# Residue replacements in a nanobody against a DUF732 protein

The target is a DUF732 domain-containing protein from an unclassified Mycoabscvirus.

Target sequence: MAALASPAPAHADPVIDYTGKTAPTVCALLDSTPTFGGIAVVGQLIHNDGLTYEAAGRVIKLSIEAFCPRHVALWNRFVDSANSQTPDHTPAVPAPAPTRVA

Starting nanobody (VHH): QVQLVESGGGLVQAGDSLRLSCAASGRTLRFYAMGWFRQALGKEREFVAVISGNGGSTYYTDSVKGRFTISRDNAKNTVYLQMNSLKPEDTAVYYCAREKLLTDDLDPDEEEYAYWGQGTQVTVSS

Backbone model:
Amino acid sequence: MAALASPAPAHADPVIDYTGKTAPTVCALLDSTPTFGGIAVVGQLIHNDGLTYEAAGRVIKLSIEAFCPRHVALWNRFVDSANSQTPDHTPAVPAPAPTRVA
Amino acid sequence: QVQLVESGGGLVQAGDSLRLSCAASGRTLRFYAMGWFRQALGKEREFVAVISGNGGSTYYTDSVKGRFTISRDNAKNTVYLQMNSLKPEDTAVYYCAREKLLTDDLDPDEEEYAYWGQGTQVTVSS
């Protein structure tokens, strides 16, 4: 029987990998501050750990979906608010626009 | 970035107590697990204690359980190590560290920490 070379480990998407490690903490932070401001703080903390703001939004979305679906309504309101267009105002949200949870 | 500065080390006698402080500047420690490690001369750095971001959970290496207490004051952005009943074997440079990512794990593995202080010397004479 021929010996097979060990394959390189499969690399997870950095967002998936980060979410798997941090979702319980993200959820706990949202529990303590279930507001748009709380989402913004969590996004900033994730960004400070080395992810883009875009990736931070995805981490928060996935964390809510997988670990704290109790925050889905909050998240969807945040997404709707962040994506609202105003003629004289650009919302200060992680870009690109985050997506709703179905 | 976060900058960590340890203080409170010194020369003491066996049986004495010391309290180490680790003050952070630049960014908050509040949501991150924080650890204390130590390195004795000629030895590898070893885990001492870790505390969760909200202070609700702690974990200690066996040799310090019951003698050392890790705590934090998030309003002061500071972590403490109260060391009681010190022994000569506790002689080391003590380092404070913040976890690498927002996991809030009580992890004894130093590779899970990214931000380290310069260390403070603790010397316990018999």

The site is a helical surface comprising target residues Y18, K21, T22, T25, L29, V41, L45, N48 and D49. Numbering is sequential along each chain and follows no antibody scheme. All structures and binding effects, however plausible, are computed predictions rather than measurements.

Each candidate makes one replacement in the reference, the best nanobody so far. Only improvements are carried forward.

## 1. R98->V

Binder R98, in CDR3, forms a salt bridge with target D49. Judged against the reference, the R98->V candidate's predicted hold on the target is far looser. No reliable bound structure emerges, probably because the short, neutral valine cannot pair with the carboxylate.

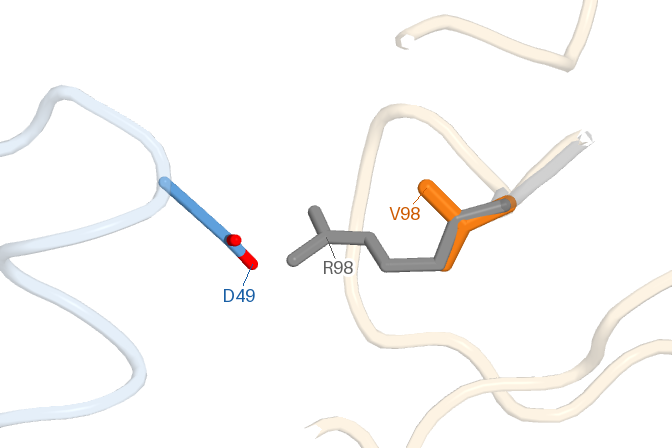
R98->V near target D49, with the candidate laid onto the earlier pose, the old side chain gray, the new one orange and the target blue. Dashes in these pictures mark polar contacts in a single prediction; a bond that most other predictions lack is treated as absent in the text.

## 2. D104->G

Binder D104, in CDR3, rests against target T25. With D104->G, the nanobody likely ranks far below the reference in predicted binding. Its placement becomes uncertain. Glycine removes the side chain and adds backbone freedom, which may unsettle the loop.

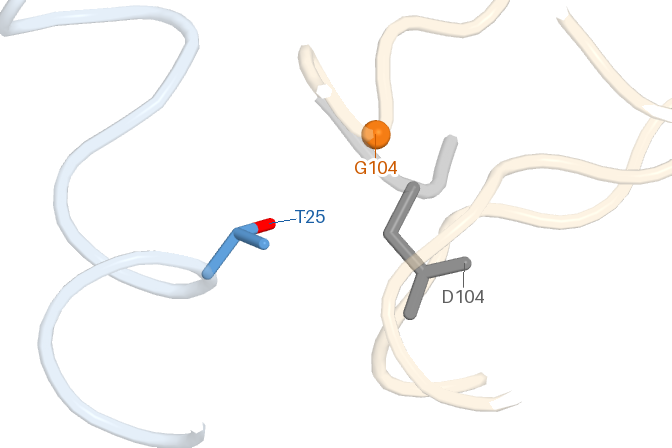
D104->G beside target T25.

## 3. Y32->R

Binder Y32, in CDR1, lies against target D49 and hydrogen-bonds to it. In the prediction, the Y32->R candidate looks like a far better binder than the reference, and it becomes the new reference.

R32 forms a salt bridge with D49 and a hydrogen bond to the backbone of target L45, while binder L102 gains contact with target L29. The charged guanidinium group has several hydrogen-bond donors, which probably lets it engage the acid and the backbone together.

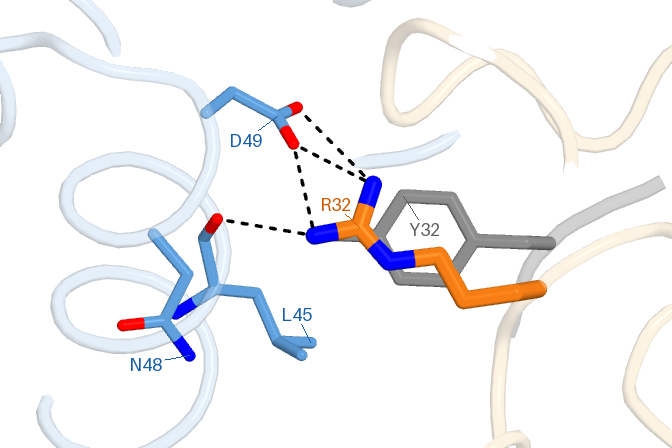
Y32->R with target L45, N48 and D49.

## 4. L101->S

Binder L101, in CDR3, contacts target Y18 and D49. The L101->S candidate's predicted affinity sinks far below that of the reference. It adopts no dependable binding position, suggesting that serine is too small and polar to supply leucine's packing against the aromatic ring.

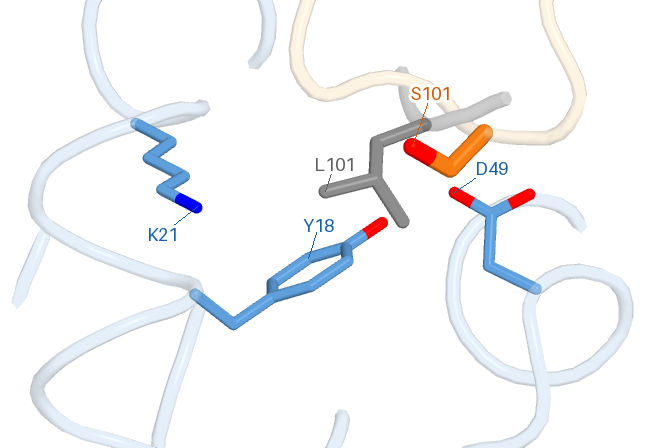
L101->S with target Y18, K21 and D49.

## 5. T103->S

Binder T103, in CDR3, touches target K21 and hydrogen-bonds through its backbone to target T25. Computed binding for T103->S is much weaker than for the reference.

Serine keeps the hydrogen bond but loses K21. Binder L101 also loses contact with target D49, and binder L102 with target L29. Threonine's methyl group may help set the shape of this whole stretch.

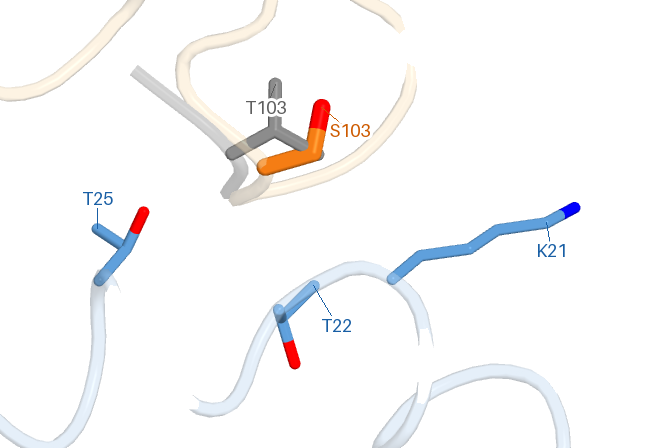
T103->S with target K21, T22 and T25.

## 6. R32->D

Binder R32 engages target D49 and the L45 backbone. Against the reference, the R32->D candidate's modelled grip is far looser. No convincing complex results. Aspartate presumably brings a repelling charge toward D49, and its carboxylate cannot donate a hydrogen bond to the backbone.

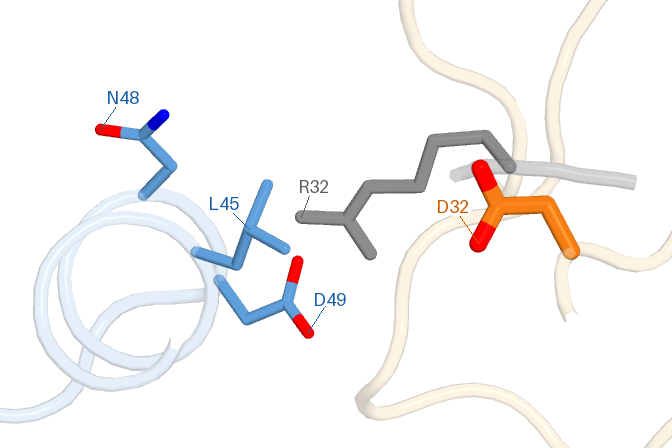
R32->D with target L45, N48 and D49.

## 7. L101->I

Binder L101 sits against target Y18 and D49. With L101->I, the nanobody is expected to rank above the reference as a binder, and the replacement joins R32 in the new reference.

Isoleucine keeps both contacts and adds target K21 and T22. It matches leucine in size and nonpolar character but branches nearer the backbone, a shape that appears to fit this helix better.

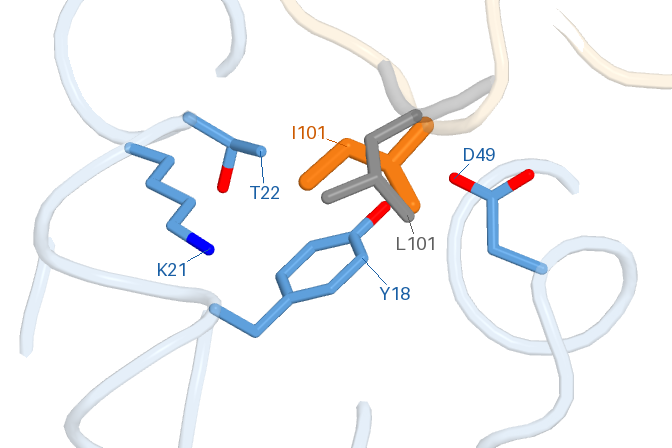
L101->I with target Y18, K21, T22 and D49.

## 8. R27->N

Binder R27, in CDR1, touches target N48 and hydrogen-bonds to its backbone. As modelled, the R27->N candidate looks like neither a better nor a worse binder than the reference, so R27 stays. Asparagine makes no persistent target contact, which suggests that the arginine's contacts contribute little.

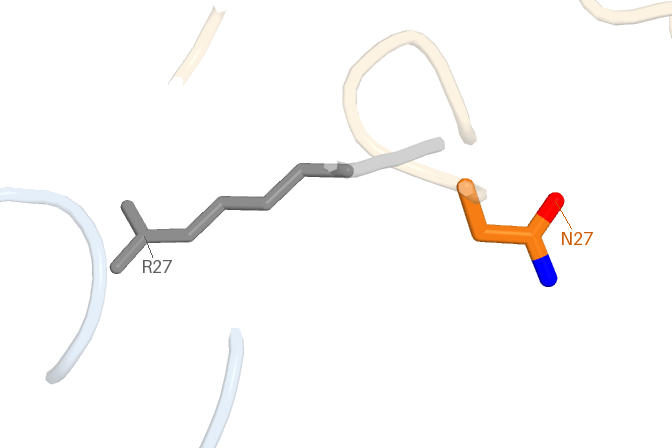
R27->N, with the old binder laid onto the new pose and no target residue close enough to draw.

## 9. T103->S

Binder T103, now in a loop carrying I101, still meets target K21 and T25. The T103->S candidate's computed affinity falls far below that of the reference.

Serine retains both contacts this time, and binder L102 gains a backbone hydrogen bond to target T22, but I101 parts from target D49. Position 101 loses that contact in both serine candidates, consistent with threonine positioning its neighbours.

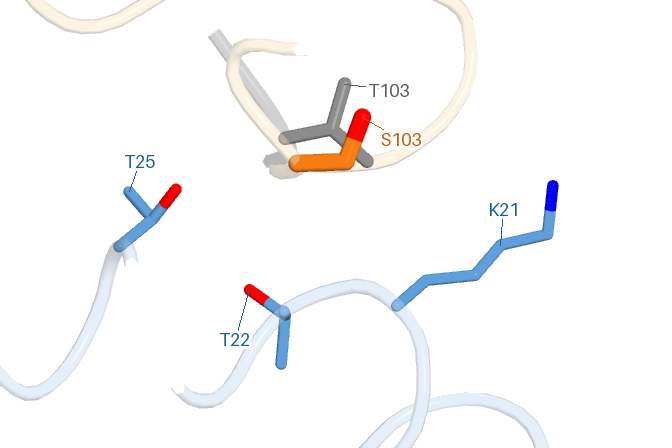
T103->S in the I101 background, with target K21, T22 and T25.

## 10. T103->F

Binder T103 leans on target K21, with its backbone bonded to target T25. For T103->F, the computation gives much weaker binding. Phenylalanine preserves both interactions, so the contacts do not explain the decline. The bulky ring may suit the loop less well than a compact, beta-branched side chain.

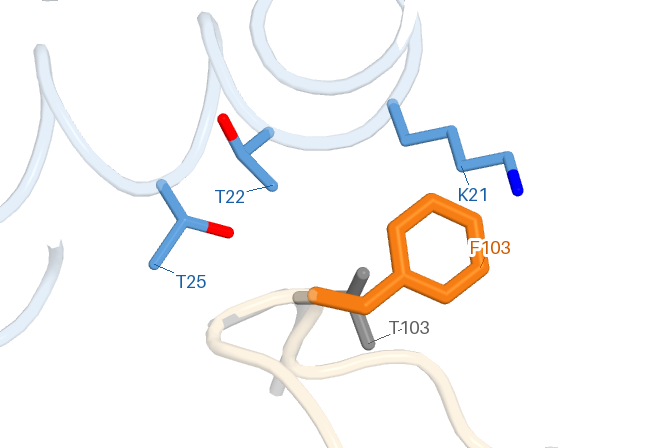
T103->F with target K21, T22 and T25.

## 11. R98->L

Binder R98 pairs with target D49, a partner it now shares with binder R32. Relative to the reference, the R98->L candidate's expected hold is far looser. It cannot be placed reliably on the target. Leucine, like valine, lacks charge, and the R32 salt bridge apparently cannot compensate.

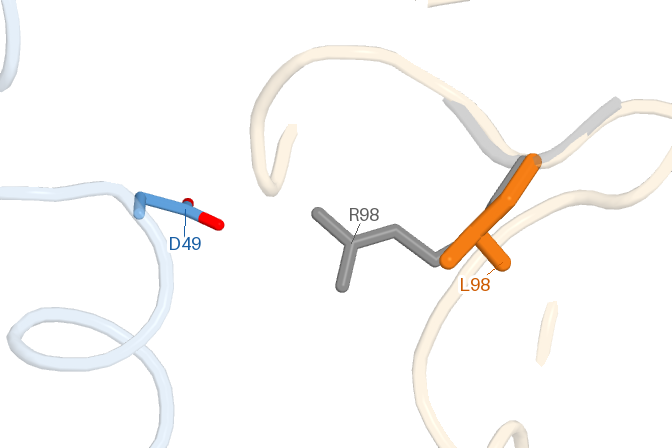
R98->L beside target D49.

## 12. F31->W

Binder F31, in CDR1, covers a hydrophobic patch of target L29, V41 and L45. With F31->W, the nanobody likely ranks below the reference in computed binding. Tryptophan keeps L29 and L45 but loses V41, perhaps because its larger ring sits less evenly on the patch.

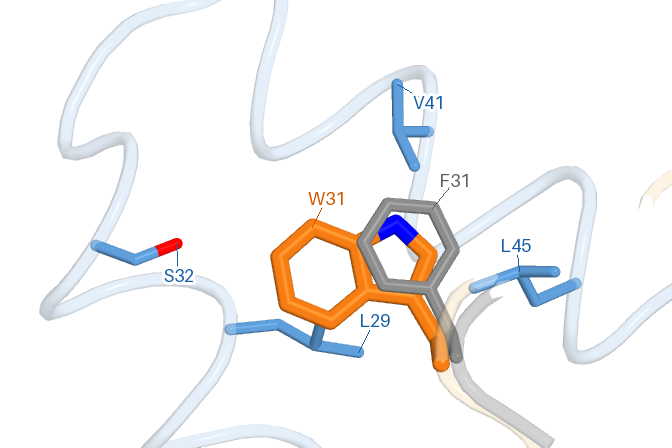
F31->W with target L29, S32, V41 and L45.

## 13. R32->K

Binder R32 makes a salt bridge to target D49 and a hydrogen bond to the L45 backbone. The modelled R32->K candidate looks like a far worse binder than the reference. No trustworthy bound arrangement appears. Lysine keeps the positive charge, so arginine's reach and flat array of donors probably matter as well.

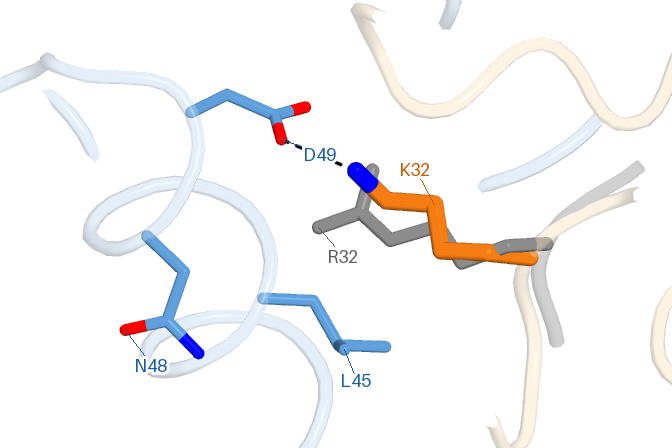
R32->K with target L45, N48 and D49.

## 14. L102->F

Binder L102, in CDR3, nestles against target T25 and L45, and its backbone hydrogen-bonds to target D49. The L102->F candidate's expected affinity drops far below that of the reference.

Phenylalanine keeps these interactions and adds target V26, so the contacts alone do not account for the result. The rigid ring may crowd a space that leucine fits.

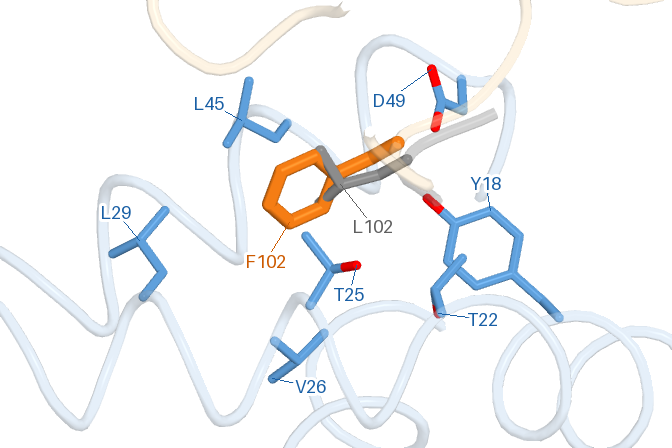
L102->F with target Y18, T22, T25, V26, L29, L45 and D49.

## 15. Y115->L

Binder Y115, in CDR3, only grazes target N48. Binding computed for Y115->L is weaker than for the reference. Leucine has no lasting contact with the target. So marginal a loss explains little, and tyrosine may instead help support the binding loops.

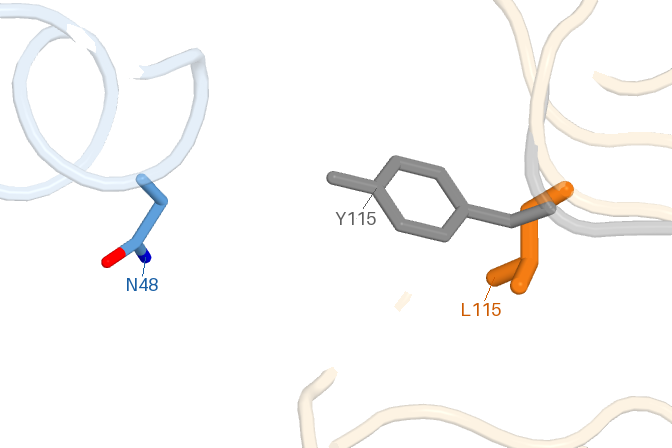
Y115->L beside target N48.

## 16. T103->G

Binder T103 contacts target K21 and, through its backbone, target T25. Judged against the reference, the T103->G candidate's predicted hold is far looser. The backbone hydrogen bond survives, but the K21 contact disappears. Together with serine and phenylalanine, glycine points to a need for threonine's small, branched shape.

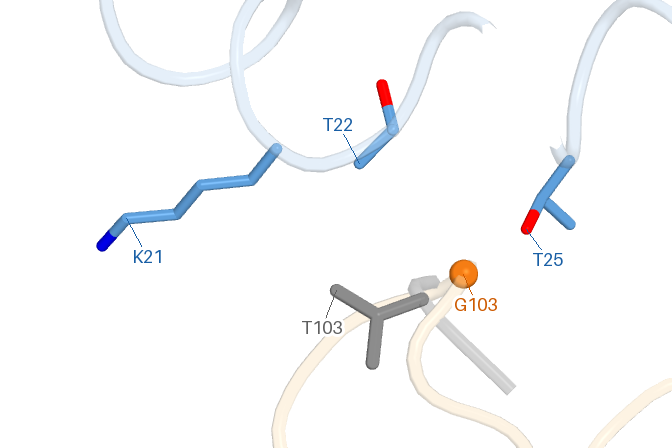
T103->G with target K21, T22 and T25.

## Final design

The best design carries Y32->R + L101->I. It is predicted to bind far better than the starting nanobody, with moderate confidence in the modelled interface.

Final sequence: QVQLVESGGGLVQAGDSLRLSCAASGRTLRFRAMGWFRQALGKEREFVAVISGNGGSTYYTDSVKGRFTISRDNAKNTVYLQMNSLKPEDTAVYYCAREKILTDDLDPDEEEYAYWGQGTQVTVSS

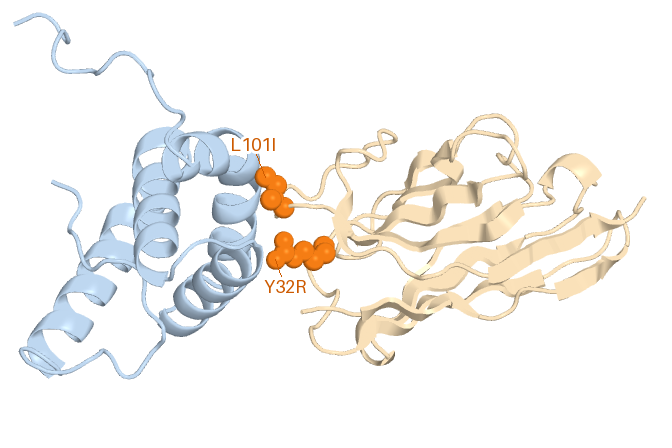
The whole final complex, with the target pale blue, the binder pale orange and the side chains changed by Y32->R + L101->I as orange spheres.

## What the target wants from a binder

The predictions favor arginines at binder positions 32 and 98, both paired with target D49, with R32 also reaching the target's L45 backbone. They also favor closely fitted nonpolar side chains: F31 on target L29, V41 and L45, I101 against target Y18, K21, T22 and D49, and L102 against target T25 and L45. Binder T103, D104 and Y115 are worth retaining, possibly for loop shape, whereas position 27 tolerates asparagine.

The predictions argue against aliphatic residues at 98, aspartate or even lysine at 32, serine at 101 or 103, and glycine at 103 or 104. Larger aromatic side chains at 31, 102 and 103 also fare worse, even where contacts are kept or added, so this surface appears to reward fit more than bulk.